Designing a minibinder against a hemerythrin-like protein

A protein surface that mixes hydrophobic, polar and charged side chains poses a problem: a binder must cover the greasy parts without cutting the polar groups off from partners. Such a helical surface was the site here, on a hemerythrin-like domain-containing protein from Candidatus Lambdaproteobacteria. All structures and binding outcomes were computed, and none was measured.

Target: MGSAVWSADLEVGLLWQDHQHKRFFVIRDQLARSSKLEDKRSFKLALLQLENYVQDHFSLEEIYMNQSNYPGSADHFKEHQIFIHKLNRAKREFKLYLKELAEEGYTGTNPWLDLSLDLEIWFVEHINGTDRRLANWIISHPVQPT

Starting 75-residue minibinder: QRERELQEEYARKRAAFLPEWIAAVEAEQPDEARIARLRREVLGLHEKLNGSPEDRALFGETLDEYERAAEEARQ

Predicted structure:
């Protein structure tokens, strides 16, 4: 199972959504590189970017779901919560690794690439299925003034 | 406690900002003065409520990248 890369096949047709989806891969690469180099400052910064990205991206989608009366809102929101839980778990596991790495004689392997791959697979499936359905709904049901 | 409350306020106001930003930069004829004002407002909000210069710089870059993407899409 290899890492996904951004491609035009992942575009869903809304400029803001496509831009934010592409941004995920940039942040993913920053985390992977800083983790591999054990550059704690760069990793902390990239993790902050991921957290802000997730909050901004999901909040924006939820706003548009409400504005467009999207019938899939409940299922879409559940996927957002699942991803947030996976991210929080990955953060805790990597933090534990960093504490253990500082101990003399520690021989465990850096888990971040495996943790990141799980997040990435989930996110790509979210883009291609769940986000694409939302994008199609928004495009075909523009919000009307009331 | 107080720091957490400021971060939550910043995040909430940032999320409310984004739809207005998107509407401004995706307009067929973008109003550059409005875009500049919105950018100053959200980055000023970050400075007041978050205090992280690194996060402010990165968020500013994200806004600039999106504005460029919207301009390219119009061409």
């Amino acid at each position: 199972m290899g890492s996904a890369v951004w491609s035009a096949d992942l575009e869903v047709g809304l400029l803001w959504q496509d831009h934010q989806h592409k941004r995920f891969f940039v942040i993913r690469d920053q985390l992977a590189r800083s983790s591999k180099l054990e550059d704690k400052r760069s990793f902390k910064l990239a993790l902050l970017q991921l957290e802000n990205y997730v909050q901004d991206h999901f909040s924006l989608e939820e706003i548009y779901m409400n504005q467009s009366n999207y019938p899939g809102s409940a299922d879409h929101f559940k996927e957002h919560q699942i991803f947030i839980h996976k991210l929080n778990r990955a953060k805790r596991e990597f933090k534990l690794y960093l504490k253990e790495l500082a101990e003399e004689g520690y021989t465990g392997t850096n888990p971040w690439l495996d943790l990141s791959l799980d997040l990435e697979i989930w996110f790509v499936e979210h883009i291609n299925g769940t986000d694409r359905r939302l994008a199609n709904w928004i495009i075909s049901h523009p919000v009307q003034p009331t | 406690q107080r720091e957490r409350e400021l971060q939550e306020e910043y995040a909430r106001k940032r999320a409310a900002f984004l739809p207005e930003w998107i509407a401004a930069v995706e307009a067929e004829q973008p109003d550059e003065a409005r875009i500049a004002r919105l950018r100053r407002e959200v980055l000023g909000l970050h400075e007041k409520l978050n205090g992280s210069p690194e996060d402010r710089a990165l968020f500013g870059e994200t806004l600039d990248e999106y504005e460029r993407a919207a301009e390219e899409a119009r061409q």

The binder met the site with helices 1 and 3. The target offered hydrophobic L15, W16, L45, L48, L60 and I63, polar H19, Q20, Q49 and N52, and charged R23, R41 and D56. Each design altered the binder and was compared with the running best, initially the starting sequence.

1. F59W and A69S modified helix 3 together, and predicted affinity held steady. The old F59 had grazed the target's D56, whereas the tryptophan lay against its R23, and the serine settled against its L15. Meanwhile, the binder's E54 and D55 lost contacts, so gains and losses may have cancelled. Neither change was kept.

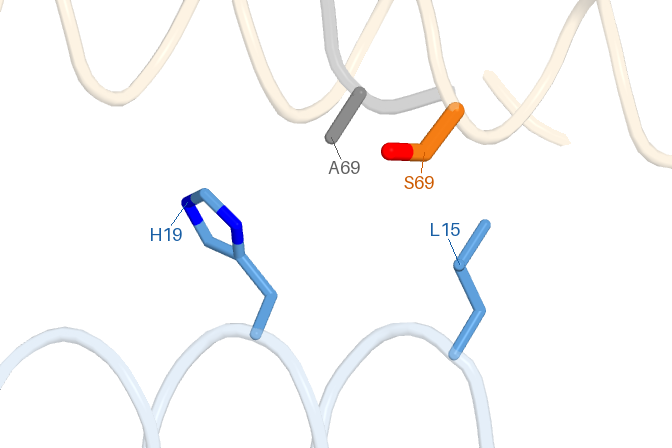
A69S is shown near the target's L15 and H19, with the old side chain gray, the new one orange and target residues blue. These views use one predicted model apiece and draw its polar contacts as dashes; the text counts only contacts that most of the models share.

2. In the presence of E26Y and E65Y, modelled binding was enhanced. On helix 1, E26 had touched only the target's L15, but Y26 covered L15, W16 and H19 and hydrogen-bonded to H19. On helix 3, Y65 traded a salt bridge with the target's R23 for packing against R23 and H19 and a hydrogen bond to the H19 backbone. Tyrosine, a broad ring with a polar tip, plausibly suited this mixed patch, although neither change could be credited alone. Both entered the running best.

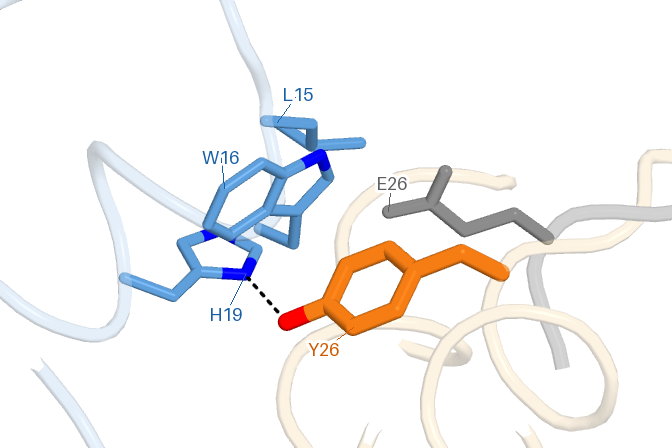
E26Y is shown with the target's L15, W16 and H19.

3. As a variant of the running best, Y66F on helix 3 was predicted to bind about equally well. Removing the hydroxyl ended a hydrogen bond to the target's Q20, and contact with its H19 lapsed, but the ring stayed against Q20. That hydrogen bond seemed dispensable. Y66 was retained.

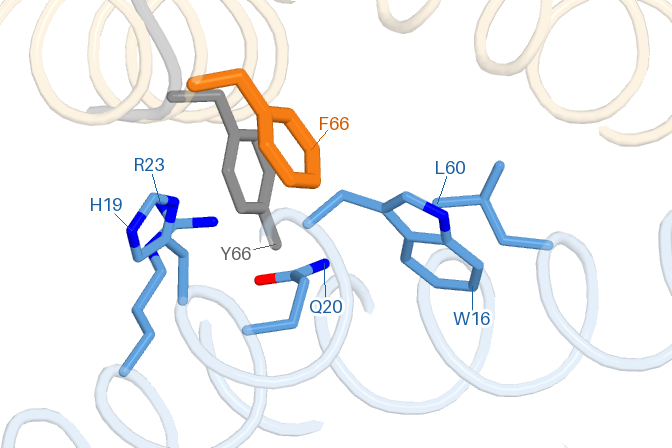
Y66F is shown among the target's W16, H19, Q20, R23 and L60.

4. As a result of Y65Q, computed affinity decreased sharply. Glutamine hydrogen-bonded to the target's R23 but replaced neither the ring's packing nor its bond to the H19 backbone. The binder's Y26 also lost hold of H19, suggesting that the two tyrosines supported each other there. Y65 stayed.

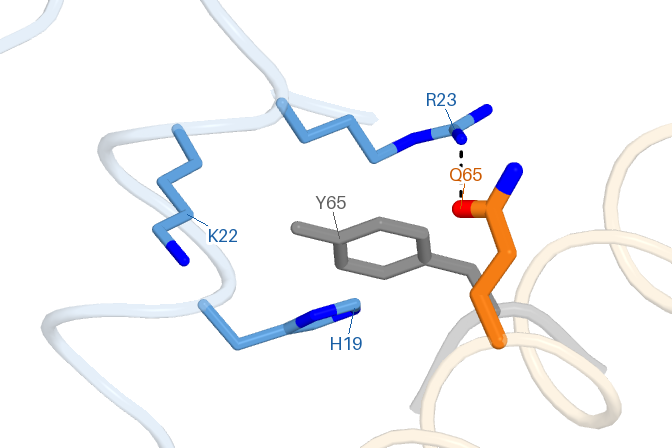
Y65Q is shown beside the target's H19, K22 and R23.

5. The predicted affinity of the T62E variant came out ahead of the running best. This helix 3 threonine had touched and hydrogen-bonded to the target's R23. The longer, negatively charged glutamate formed a salt bridge with R23 and reached the target's Q49 for a hydrogen bond. It probably helped by supplying the countercharge that R23 had lost in design 2. The change was carried forward.

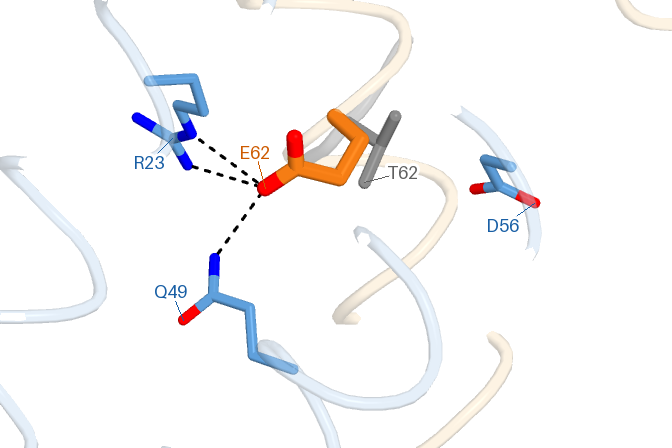
T62E is shown with the target's R23, Q49 and D56.

6. When the binder took on L58P in helix 3, the result was a predicted loss of binding. Leucine had rested against the target's L48 and Q49, while proline reached only Q49. The binder's D55 and Y66 also lost hydrogen bonds. Proline has no backbone NH to donate within a helix, so distortion may have compounded the loss of hydrophobic contact. L58 remained.

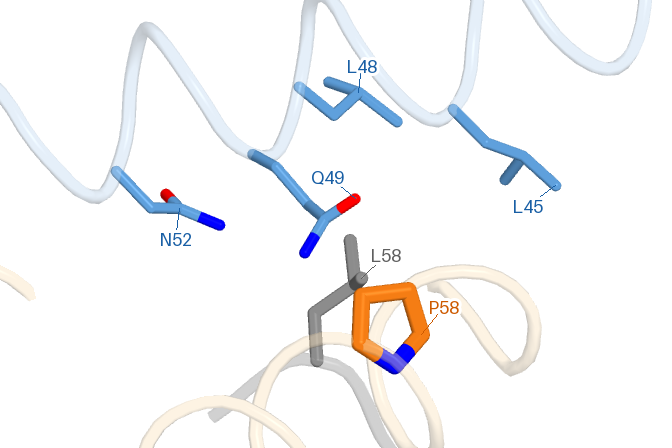
L58P is shown near the target's L45, L48, Q49 and N52.

7. A15L modified the binder's helix 1, and its expected affinity held steady. Like alanine, leucine only brushed the target's S59 and I63. The added hydrophobic bulk apparently found little to bury itself against, and the change was set aside.

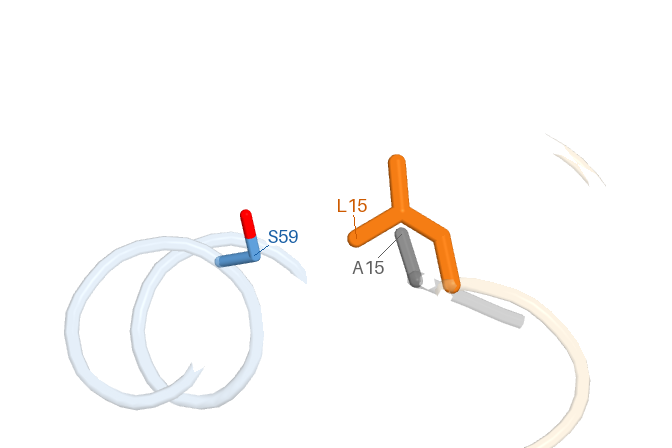
A15L is shown beside the target's S59.

8. In the presence of R14Y on helix 1, predicted binding was diminished. Arginine had lain against the target's N52 and formed a salt bridge with its D56. Tyrosine touched and hydrogen-bonded to D56, but the binder's contacts with N52 through positions 14 and 55 were lost. A neutral donor was probably a poorer partner for the carboxylate than a positive charge. R14 was kept.

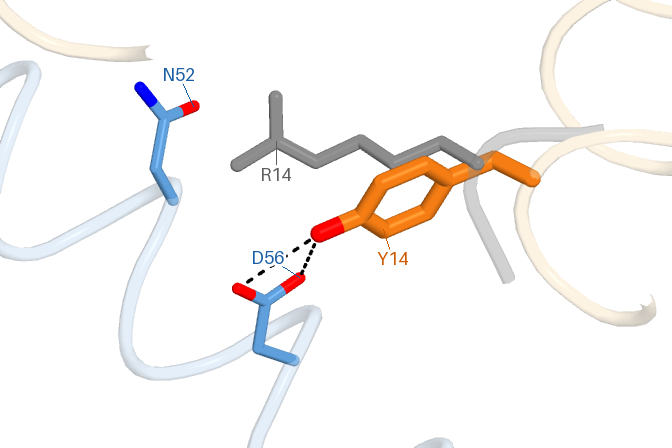
R14Y is shown with the target's N52 and D56.

9. As a variant of the running best, A70L on helix 3 was modelled as a far weaker binder. Alanine had skimmed the target's H19, and leucine made only glancing contact with H19 and L15. Farther away, the binder's E62 lost its hydrogen bond to the target's Q49. These small shifts did not explain so large a drop. A70 stayed.

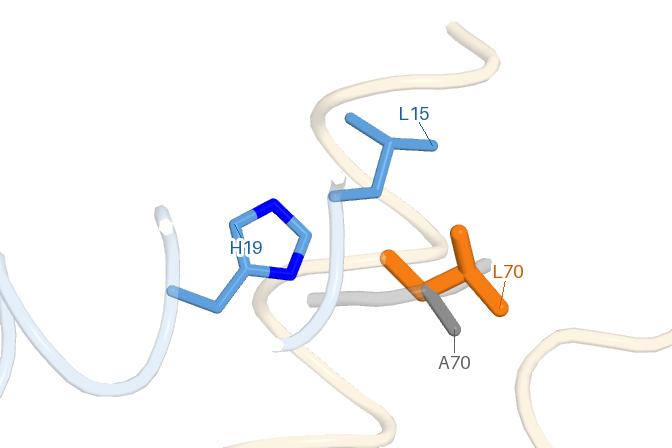
A70L is shown near the target's L15 and H19.

10. As a result of Y26F, predicted affinity decreased. Phenylalanine preserved the packing against the target's L15, W16 and H19 and lost only the hydrogen bond to H19. This clean comparison suggested that the hydroxyl mattered here, whereas removing the same group from the binder's Y66 had made little difference. Y26 was retained.

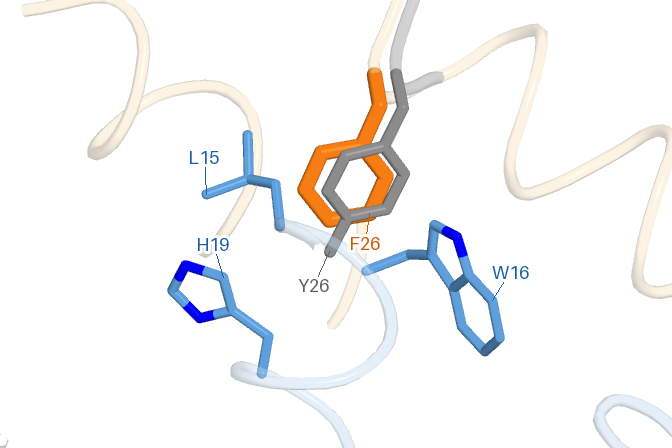
Y26F is shown against the target's L15, W16 and H19.

11. The computed affinity of the F59K variant came out even with the running best. Lysine turned a marginal contact with the target's D56 into a salt bridge. However, the binder's E62 lost its links to the target's R23 and Q49 and sat near the like-charged D56. New contacts, including a salt bridge from the binder's E54 to the target's R41, may simply have offset those losses. The change was not adopted.

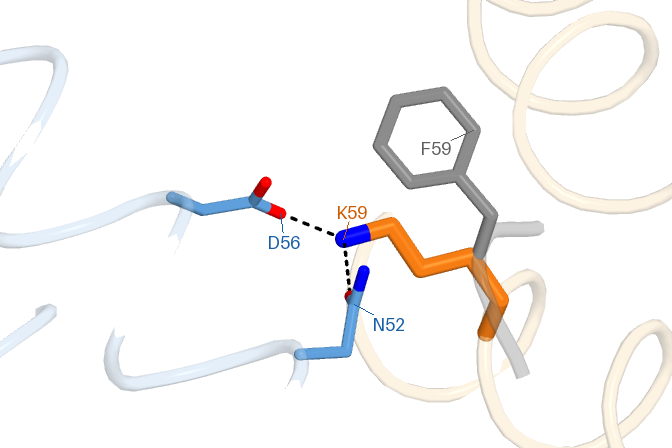
F59K is shown with the target's N52 and D56.

12. When the binder took on E61F in helix 3, modelled binding weakened. Glutamate had been at the fringe of the target's R23 and Q49, and phenylalanine found no lasting contact. Losing a negative charge near R23 while exposing a hydrophobic ring could have been the cost, though the contacts gave little evidence. E61 remained.

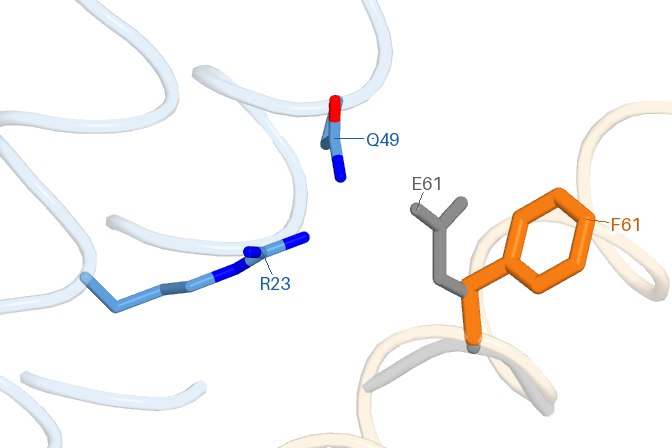
E61F is shown near the target's R23 and Q49.

13. With A70R modifying the binder, predicted affinity held steady. Arginine lay against the target's L15, where alanine had only skimmed H19. Since this long side chain was tolerated, size alone could not account for the leucine result in design 9. The running best kept alanine.

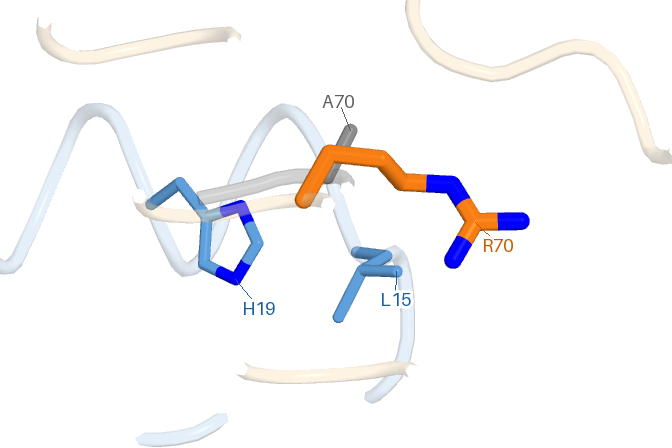
A70R is shown beside the target's L15 and H19.

14. In the presence of Y65R, computed binding was diminished. Arginine still touched the target's R23, but it placed one positive charge beside another and gave up the tyrosine's contacts with H19. As with glutamine, the binder's Y26 also let go of H19, which pointed to the missing tyrosine as the shared problem. Y65 again stayed.

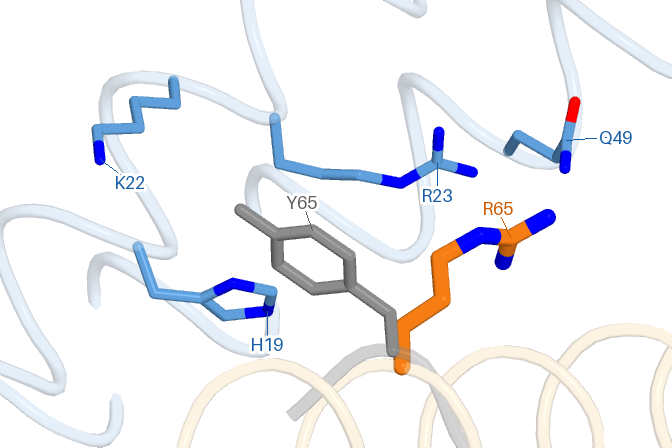
Y65R is shown among the target's H19, K22, R23 and Q49.

15. As a variant of the running best, S52D was predicted to be a stronger binder. Neither serine nor aspartate at this loop position made a lasting contact with the target. Nearby, the binder's E54 gained a salt bridge to the target's R41, and its D55 met the target's L48. The effect was presumably indirect, perhaps steadying the start of helix 3, but each contact had also appeared in designs that brought no gain. The change joined the running best.

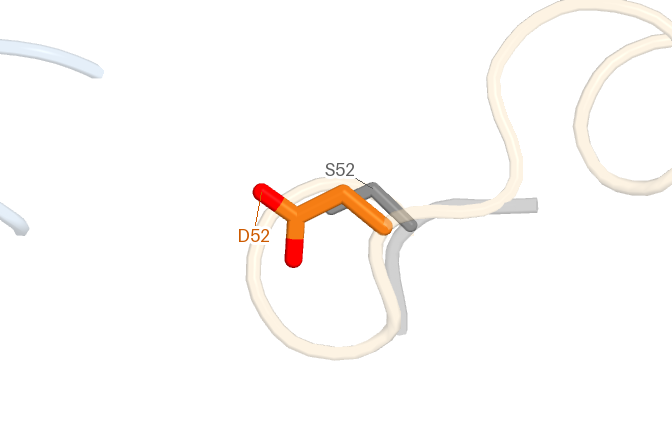
S52D is shown with no target residue close enough to be drawn.

16. As a result of E62L, expected affinity decreased steeply. Leucine lay against the target's R23 but could form neither the salt bridge to it nor the hydrogen bond to Q49. Together with the earlier threonine, this suggested that the position needed polar partnering and that touching the arginine was not enough. E62 was kept.

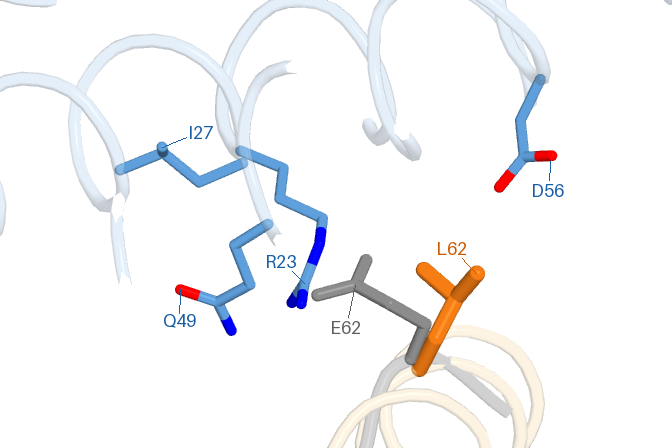
E62L is shown with the target's R23, I27, Q49 and D56.

17. The predicted affinity of the variant with Y26V and E61D came out far behind the running best. Its placement on the target was too uncertain for contacts to be read. Valine lacked the ring and hydroxyl that had engaged the target's L15, W16 and H19, a plausible cause, but the shorter acid at the binder's position 61 could also have contributed. Neither change was kept.

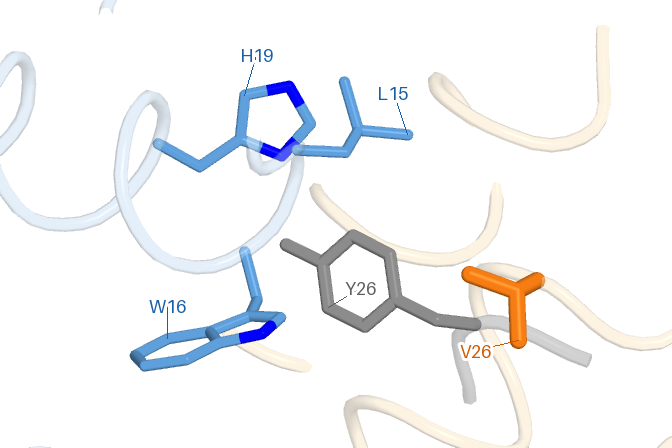
Y26V is shown laid onto the earlier design's pose, with the target's L15, W16 and H19.

The best overall was design 15, which carried E26Y, S52D, T62E and E65Y. It was predicted to bind far better than the starting design, with a confidently modelled interface.

Final sequence: QRERELQEEYARKRAAFLPEWIAAVYAEQPDEARIARLRREVLGLHEKLNGDPEDRALFGEELDYYERAAEEARQ

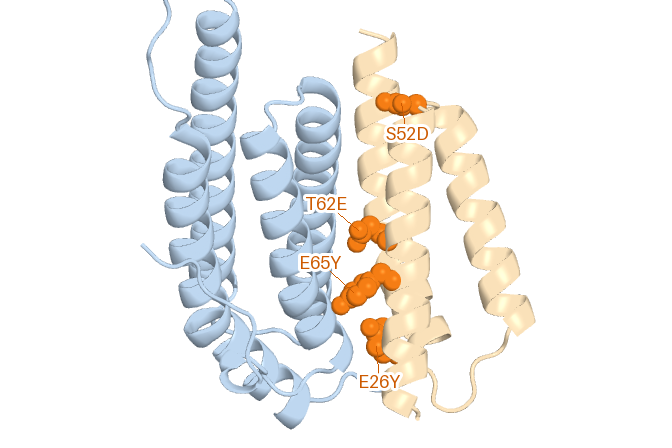
The final complex is shown with the target pale blue, the binder pale orange and the side chains that differ from the start as orange spheres.

The predictions favored tyrosines at binder positions 26 and 65, both packing against and hydrogen-bonding to the target's H19, with Y26 also covering L15 and W16. They favored glutamate at 62 for the target's R23 and Q49, arginine at 14 for its D56, and leucine at 58 against its L48. Aspartate at loop position 52 helped for uncertain reasons, and either tyrosine or phenylalanine served at 66. The binder's L18, P19 and I22 supplied further packing, though they were never varied.

The predictions argued against replacing either tyrosine at H19, removing the charge at 14 or 62, and placing proline at 58. They also gave no reward for hydrophobic bulk at the binder's margins: leucine at 15 added nothing, phenylalanine at 61 weakened modelled binding, and leucine at 70 weakened it greatly.